The target is a DUF6876 domain-containing protein from Crenothrix polyspora: MTTELTTAILSTPQGAGSNPALDDDEKQPRRLTSEQLTHELRQYTGSENWYRHGLNRKMHYTDGIKFFAENGGEQGAYWLLDLIATDTWQLLKKEAFLMVSITVKDNKADCVVDDGNGRVIKTSHITYTDLQAGIWKFYLTGDILLLPGEY

The starting design is a 74-residue minibinder: QDELLEEVLLKILSLIRRVLFGNSSSSIEDFLKELKENQPGYELFSKEEIEEMWEQVKNRPGQYRKYDVEAKIQ

Predicted complex (target, then binder):
């Protein structure tokens, strides 16, 4: 027996597989450097589209987040969207606004979630990632995951 | 109502991710044991629905199995 909510979350793989980074990973992986990715993300100052997340159909994300998810690491960074959509999302029960800050160095990462005003709510350590080195920041509010420049 | 179902569903999905990606030796049997011990409200979903959730998370594109996450709540 499938509830409508279960069906809405589980029945469409479009968010889950809407943009795997590569179809054929033996030929032409193109990977932006940290500098290039930073430069491209700065161009997003608003969004024309809102995309629905594949595991959490209430969460939407912007054009800038989609670009990050497609271009983070070798195979994309949709795993980070999945982490945000399932773990970070739960913090919205008690918070109106969340800032997610991922600091990547030496193929490891530390994730800090705060309230946008410096009050740290949750920290996480990611023991391996090929996400580009640097500090990557996202806002989660109003059921939308977005870049700071799109706010 | 539907908000409770959604909250429990997302907690189950989050637990699946922690079992699959936070422990390299975990199986669906380990997940089911942890679910029954640690996730109140799991009974709102059938066993078949829960097993489908496991398969959908396991089959997400990307390299979930390479990303081990340890978390602390403040």

The site combines target helices, where Leu83 sits between acidic Asp82 and Asp87, a loop around Leu55, and a strand that pairs with the binder's backbone. Every structure here is modelled, and every gain or loss is a computed estimate rather than a measurement. Each mutant is built from and compared with the reference, the best design so far. Swaps always name binder residues.

## Mutant 1

The swaps are Pro61Lys, Gln63Pro and Tyr67Met. Pro61 rests on target Ala16, Tyr67 grazes target Tyr128, and Gln63 has no steady partner. The mutant ranks far worse. It cannot be placed reliably on the target, perhaps because moving a proline reshapes the loop.

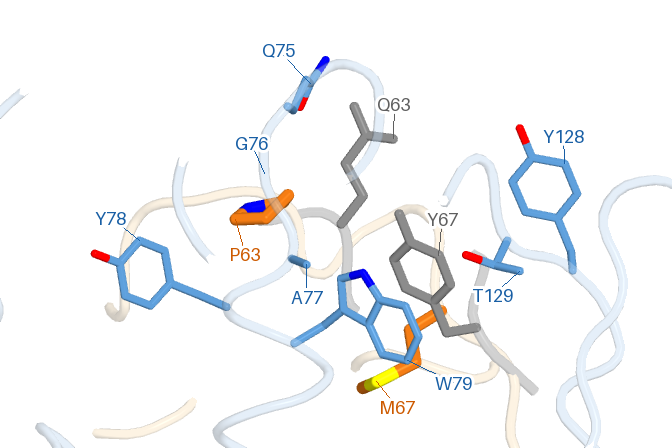
Gln63Pro and Tyr67Met near target Trp79 and Tyr128, with old side chains gray, new ones orange and target residues blue. Only one of the repeated predictions is pictured each time, with dashes for its possible hydrogen bonds; the text follows the consensus of the predictions, so the two can differ.

## Mutant 2

Next come Gln56Ser, Val69Asn and Glu70His. Gln56 hydrogen-bonds to the backbone of target Leu10, Val69 skims the target strand, and Glu70 pairs backbones with target His125. Predicted binding is weaker. The binder shifts and loses its backbone bonds to target His125 and Thr127, suggesting that strand pairing helps anchor it.

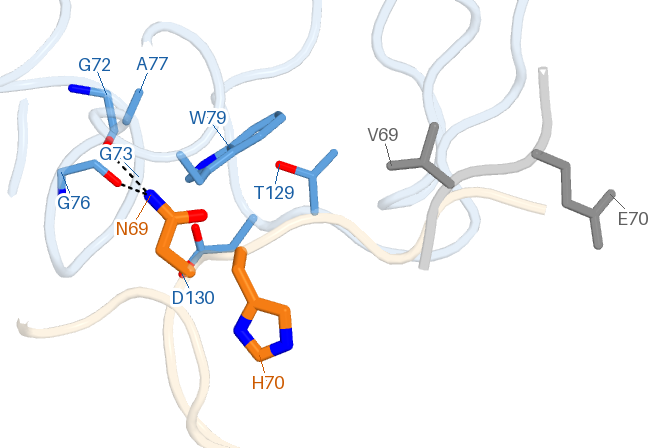
Val69Asn and Glu70His with target Trp79, Thr129 and Asp130, the old binder superposed on the new pose.

## Mutant 3

Arg17Tyr, Glu49Asp and Glu52Arg replace residues that meet, respectively, the target's Asp82 and Leu83, its N-terminus and, faintly, its Leu10. The combination is computed to be highly unfavorable. No dependable pose emerges, so contacts cannot say which swap is responsible.

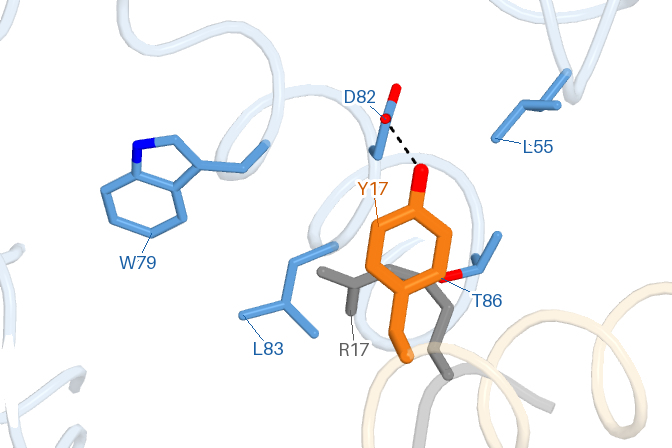
Arg17Tyr beside target Asp82, Leu83 and Thr86.

## Mutant 4

This mutant carries Arg65Lys, Ala71Thr and Gln74Asn. Arg65 has no steady partner, Ala71 brushes the target strand, and Gln74 lies on target Val120 and Ile121, pairing backbones with the latter. It outperforms in silico and becomes the reference. The new residues make little contact, but binder Val57 now meets target Leu55, binder Pro61 meets target Tyr78, and binder Lys11 no longer crowds positively charged target Lys93. The benefit may be indirect.

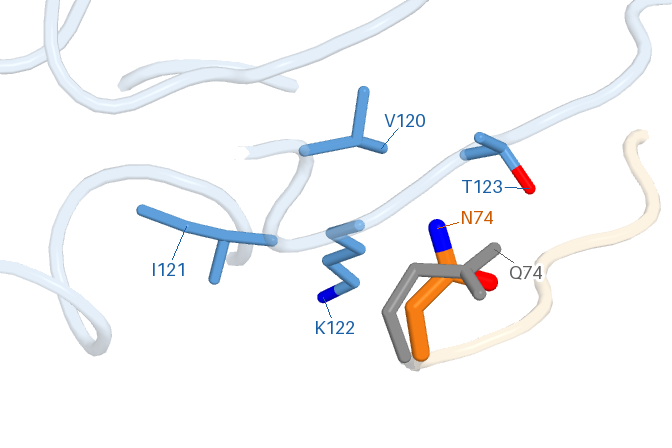
Gln74Asn alongside target Val120 to Thr123.

## Mutant 5

The swaps are Gly62Val, Val69Thr and Asn74Tyr. The old residues make only glancing contacts, near target Trp79, His125 and Thr123 respectively. The modelled interaction gets weaker. Although Thr69 reaches target Ser124 and Tyr74 reaches target Ile121, the contact with target Tyr78 goes and the lysine repulsion returns, which may outweigh those gains.

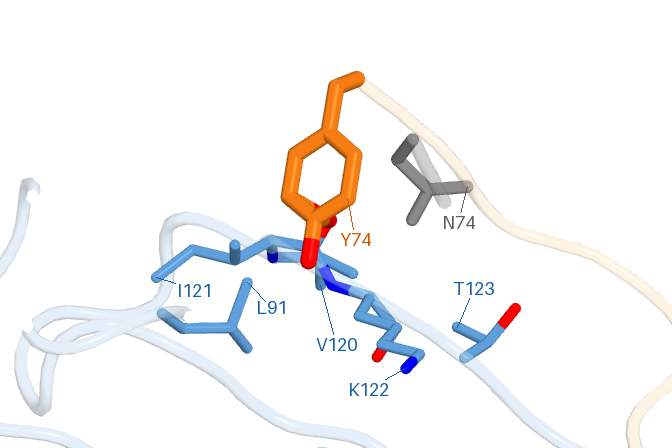
Asn74Tyr near target Ile121 and Thr123.

## Mutant 6

Leu10Ile, Ser14Gly and Arg60Met come together. Binder Leu10 sits against target Asn56, Ser14 hydrogen-bonds to target Asp87, and Arg60 forms a salt bridge with target Asp82. Predicted binding is much weaker, with no reliable placement. Glycine lacks the hydroxyl and methionine the charge, so two polar anchors probably vanish at once.

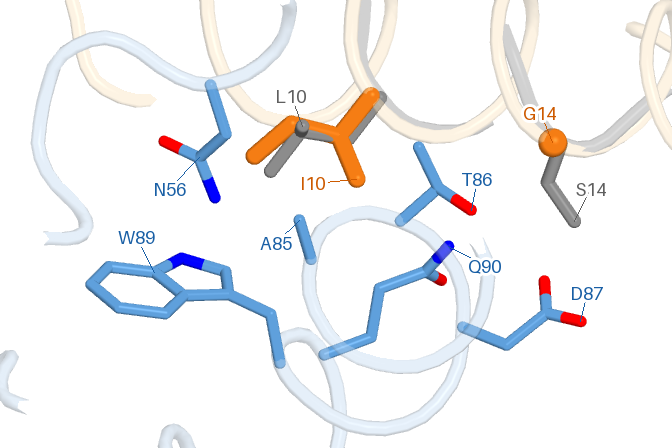
Leu10Ile and Ser14Gly with target Asn56, Thr86 and Asp87, the mutant superposed on the earlier pose.

## Mutant 7

Here the swaps are Arg17Leu, Asp68Lys and Lys72Thr. Arg17 lies against target Asp82 and Leu83, Asp68 pairs backbones with target Thr127, and Lys72 currently has no steady partner. The mutant ranks better, and all three swaps join the reference.

Leu17 nestles against target Asp82 and Thr86, Lys68 keeps the backbone pairing, and Thr72 grazes target Thr123. Elsewhere in the binder, Phe21 settles on target Leu83, Gln63 hydrogen-bonds to target Gln75, and Lys66 forms a salt bridge with target Asp130, while some loop contacts with target aromatics disappear. Arg17 had no salt bridge, so leucine may supply similar packing without the cost of burying a charge. No swap is tested alone, however.

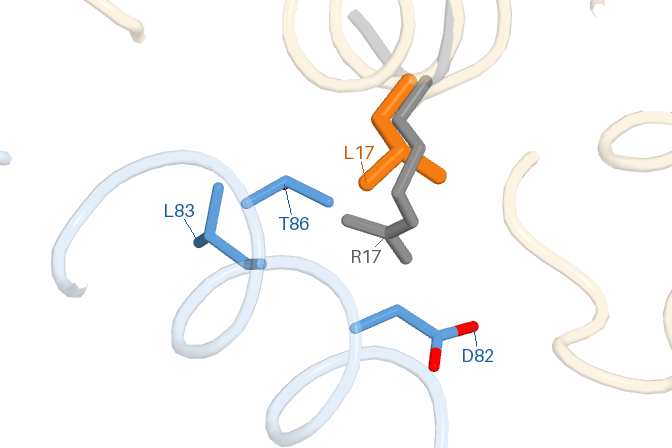
Arg17Leu with target Asp82, Leu83 and Thr86, the old binder superposed on the new pose.

## Mutant 8

Of the residues changed by Val19Ser, Ser25Asp and Gln63Pro, only Gln63 engages the target, at Gln75. The mutant underperforms badly in silico. Pro63 touches target Gln75 and Trp79 but cannot donate a hydrogen bond, and binder Leu13 leaves target Leu55. Either loss could contribute.

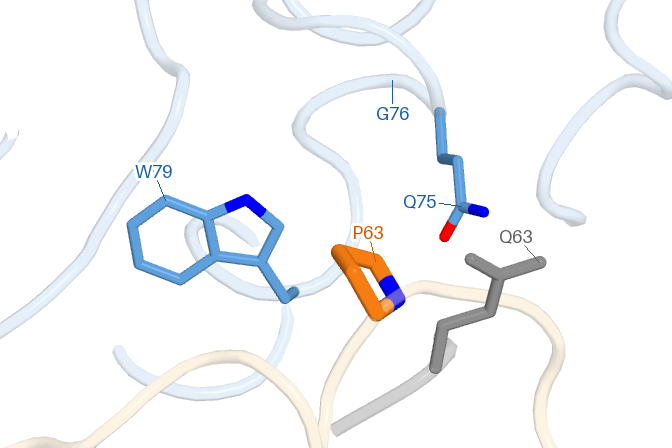
Gln63Pro near target Gln75 and Trp79.

## Mutant 9

Next are Leu5Phe, Lys11Arg and Glu49Asn. Binder Leu5 grazes target Leu5, Lys11 leans on target Gln90, and Glu49 hydrogen-bonds to target Thr3. The modelled interaction gets much weaker. Phe5 adds packing and Arg11 bonds to target Gln90, but Asn49 loses the bonds to target Thr3 and Arg11 approaches target Lys93. The lost bonds and like charges plausibly dominate.

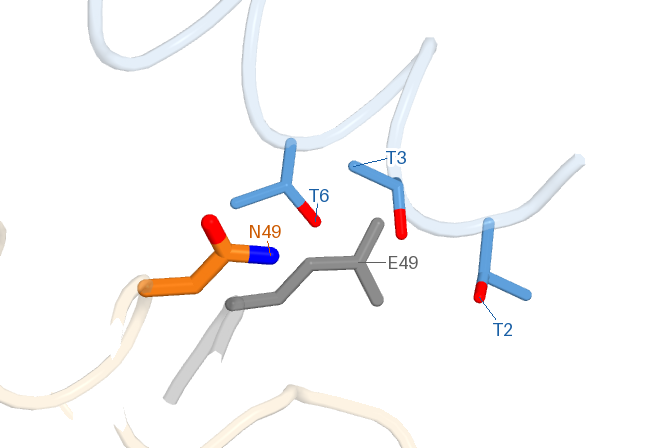
Glu49Asn beside target Thr2, Thr3 and Thr6.

## Mutant 10

The swaps are Phe21Asp, Leu44His and Gln63Thr. Phe21 covers target Trp79 and Leu83, Gln63 bonds to target Gln75, and Leu44 has no steady partner. This ranks far worse. Asp21 disengages, Thr63 makes only faint contacts, and the bonds to target Asp130 break. A carboxylate probably suits the Trp79 and Leu83 patch poorly.

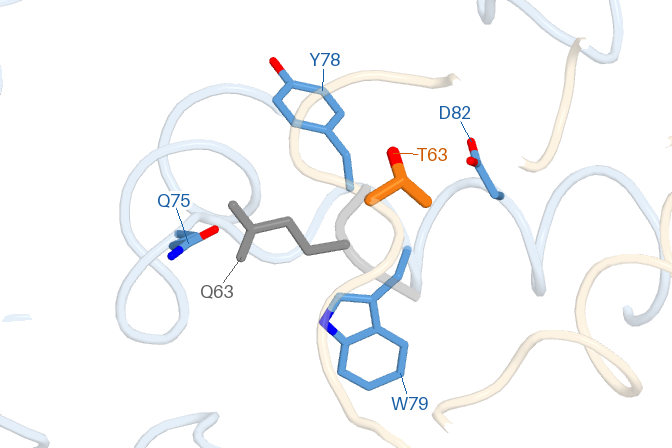
Gln63Thr among target Gln75, Tyr78 and Trp79.

## Mutant 11

Leu9Asp, Lys11Gln and Phe21Gln replace residues resting on target Ile9, Gln90 and the Trp79 and Leu83 patch, respectively. Predicted binding is far weaker. Both glutamines find hydrogen bonds, but Asp9 loses contact and binder Tyr64 releases target Trp79 and Asp82. New polar bonds apparently do not repay the lost hydrophobic packing.

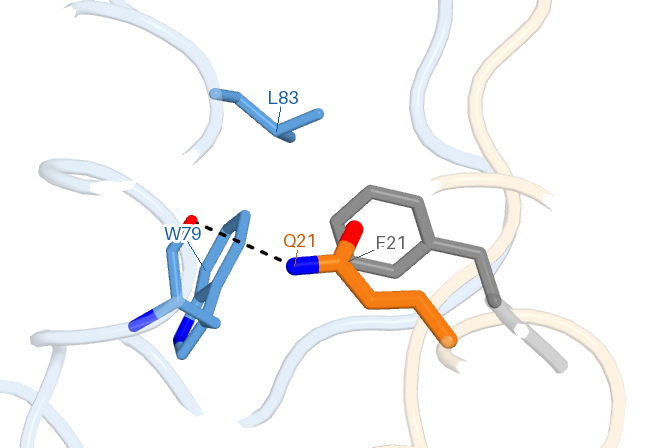
Phe21Gln against target Trp79 and Leu83.

## Mutant 12

This mutant carries Leu9Val, Arg60Thr and Ile73His. Leu9 touches target Ile9, Arg60 spans target Leu55 and Asp82, and Ile73 meets target Lys122. The set is computed to be strongly unfavorable. Val9 and His73 disengage, Thr60 only skims target Asp82, and the binder shifts. Shorter side chains at 9 and 60 likely cannot reach as well, and threonine offers no charge.

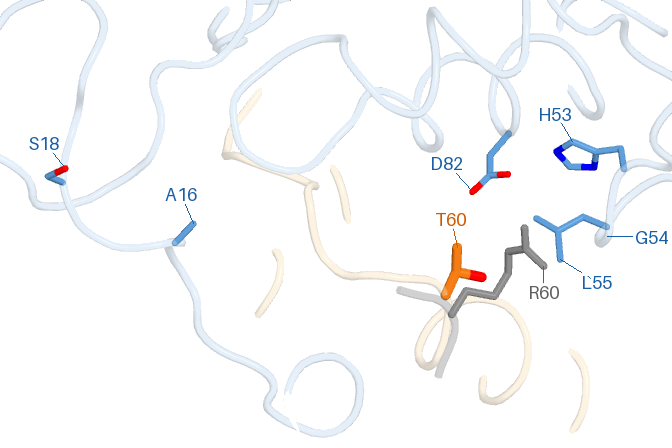
Arg60Thr near target Leu55 and Asp82.

## Mutant 13

Now come Phe45Leu, Pro61Asn and Tyr64Met. Phe45 brushes target Thr6, Pro61 has no steady partner, and Tyr64 lies on target Trp79 while hydrogen-bonding to target Asp82. In silico, the mutant greatly underperforms. Met64 keeps the packing but not the bond. That loss, or a looser loop without proline, may explain the drop.

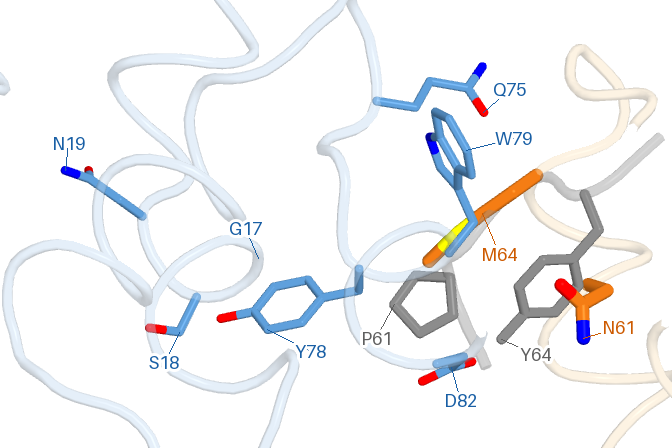
Tyr64Met and Pro61Asn with target Tyr78, Trp79 and Asp82.

## Mutant 14

The swaps are Leu10Tyr, Tyr64Lys and Lys68Leu. Binder Leu10 touches target Asn56, Tyr64 holds target Trp79 and Asp82, and Lys68 pairs with target Thr127. The result ranks worse. Tyr10 bonds to target Asn56 and reaches Trp89, and Leu68 finds target Leu83 and Ile126. Positions 64 and 68 lose their former partners, however, which probably costs more.

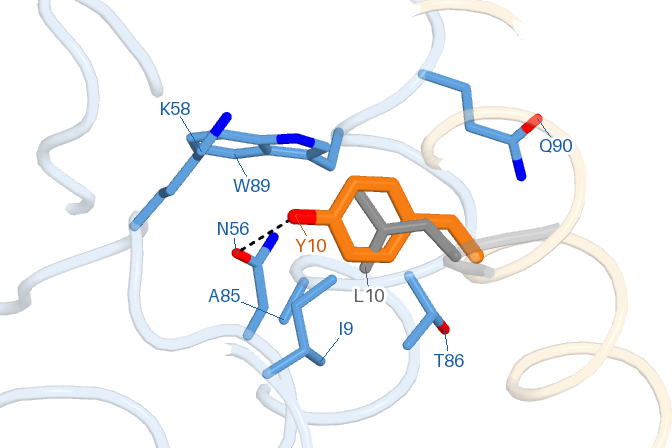
Leu10Tyr among target Asn56, Thr86, Trp89 and Gln90.

## Mutant 15

Leu9Phe, Glu52Thr and Gln56Ser face the target's first helix, where Leu9 meets its Ile9, while Gln56 and, lightly, Glu52 meet its Leu10. Predicted binding is weaker. Phe9 spreads across target Leu5, Thr6 and Ile9, and Thr52 takes over target Leu10 as Ser56 withdraws. The bond to target Gln75 breaks, but the contacts offer no clear explanation.

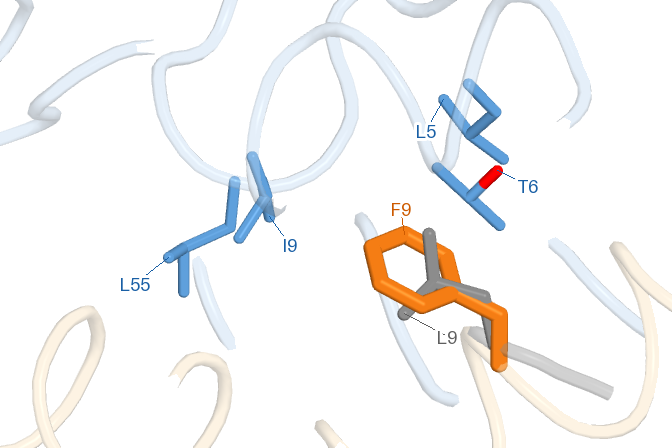
Leu9Phe beside target Leu5, Thr6 and Ile9.

## Mutant 16

Next are Phe21Ile, Tyr67Ile and Glu70His. Both rings touch target Trp79, Tyr67 also hydrogen-bonds to target Asp130, and Glu70 pairs with target His125. The modelled interaction gets far weaker. Ile21 keeps only target Leu83, Ile67 keeps only target Trp79, and His70 loses the backbone pairing, as in mutant 2. The isoleucines seem too small to bridge what the rings did.

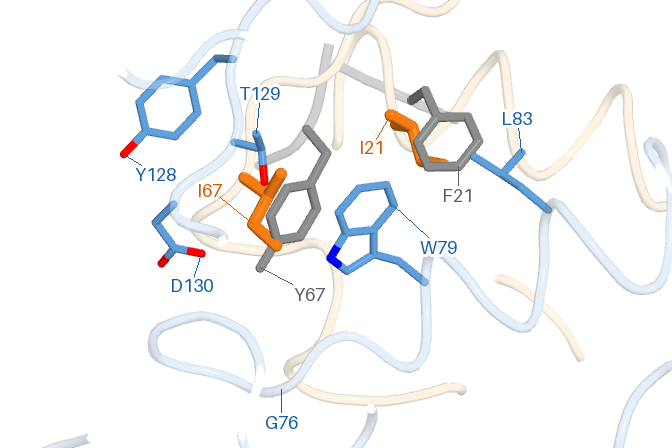
Tyr67Ile and Phe21Ile with target Trp79, Leu83 and Asp130.

## Mutant 17

Leu9Ile, Leu10Gln and Phe45Leu change residues touching target Ile9, Asn56 and, faintly, Thr6. Together they are computed to be very unfavorable. Ile9 and Leu45 of the binder make no steady contact, and Gln10 moves to target Trp89. Even an isomer of leucine loses the contact at position 9, suggesting that shape matters alongside hydrophobicity.

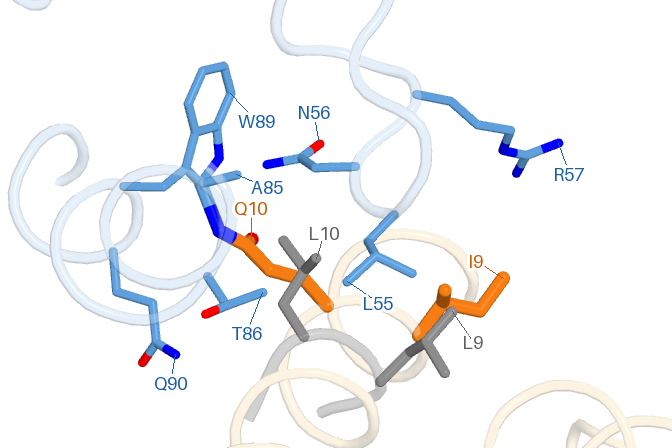
Leu10Gln and Leu9Ile near target Leu55, Asn56 and Trp89.

## Mutant 18

The swaps are Leu10Ile, Leu44Met and Phe45Leu. Binder Leu10 rests on target Asn56, while Leu44 and Phe45 make little or no target contact. The mutant ranks much worse. Ile10 adds target Thr86, Trp89 and Gln90, but binder Ser14 and Lys11 lose their packing there. Phe45Leu appears in each case with a large drop, so Phe45 may support the binder's fold, though it is never changed alone.

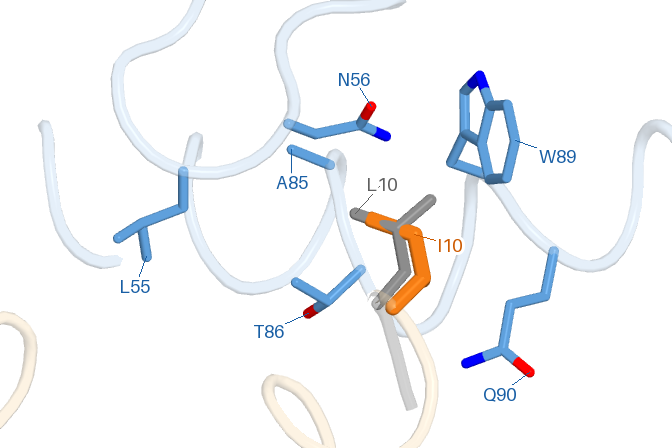
Leu10Ile among target Asn56, Thr86, Trp89 and Gln90.

## Mutant 19

This mutant combines Glu6Lys, Leu9Gln and Gln63Phe. Glu6 forms a salt bridge with target Lys58, Leu9 touches target Ile9, and Gln63 bonds to target Gln75. It underperforms in silico. Phe63 finds target Tyr78 and Trp79, but all three original interactions vanish and the binder shifts. Reversing the charge opposite target Lys58 probably contributes.

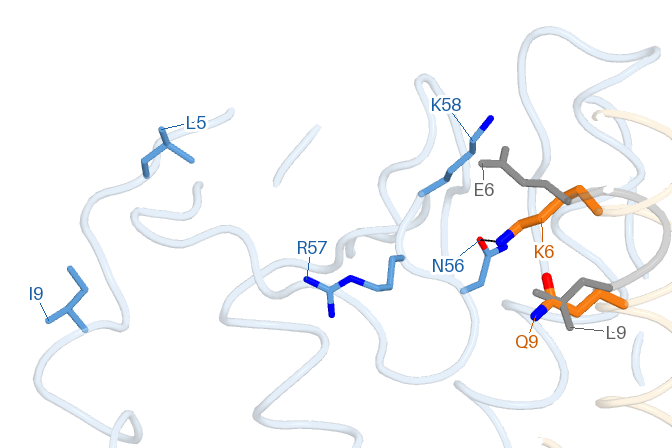
Glu6Lys and Leu9Gln near target Ile9, Asn56 and Lys58.

## The resulting design

The overall best is mutant 7: QDELLEEVLLKILSLILRVLFGNSSSSIEDFLKELKENQPGYELFSKEEIEEMWEQVKNRPGQYKKYKVETTIN

It carries Arg17Leu, Arg65Lys, Asp68Lys, Ala71Thr, Lys72Thr and Gln74Asn, ranks far better than the start, and has a confidently predicted interface.

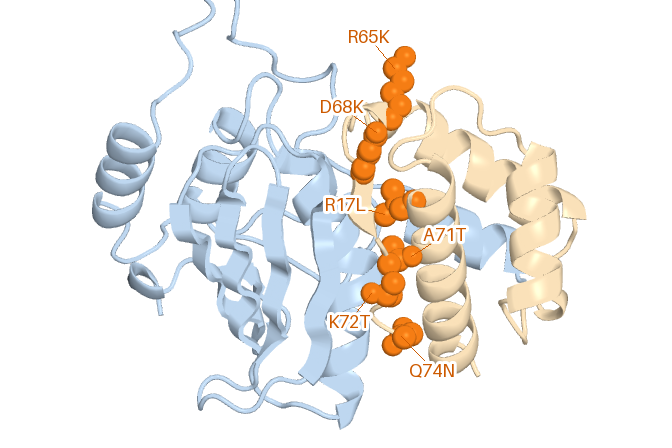
The whole final complex, with the target pale blue, the binder pale orange and side chains that differ from the start as orange spheres.

Because swaps come in groups, each position's preference is an inference. Along the binder's first helix, the predictions favor leucines at 9, 10, 13 and 17, facing target Ile9, Asn56, Leu55 and Thr86. They favor aromatic rings at binder 21, 64 and 67 around target Trp79, with the two tyrosines also bonding to target Asp82 and Asp130.

Around this core, they favor matched polar partners: binder Glu6 and Glu7 opposite target Lys58 and Lys93, binder Arg60 and Lys66 opposite target Asp82 and Asp130, and binder Ser14, Glu49 and Gln63 bonding to target Asp87, Thr3 and Gln75. Binder positions 68 and 70 contribute through backbone pairing with the target strand.

The predictions argue against polar or smaller residues at binder 9 and 21, proline at 63, leucine at 45, and positive charge close to target Lys93. New contacts gained at the expense of the anchors above repeatedly fail to improve predicted binding.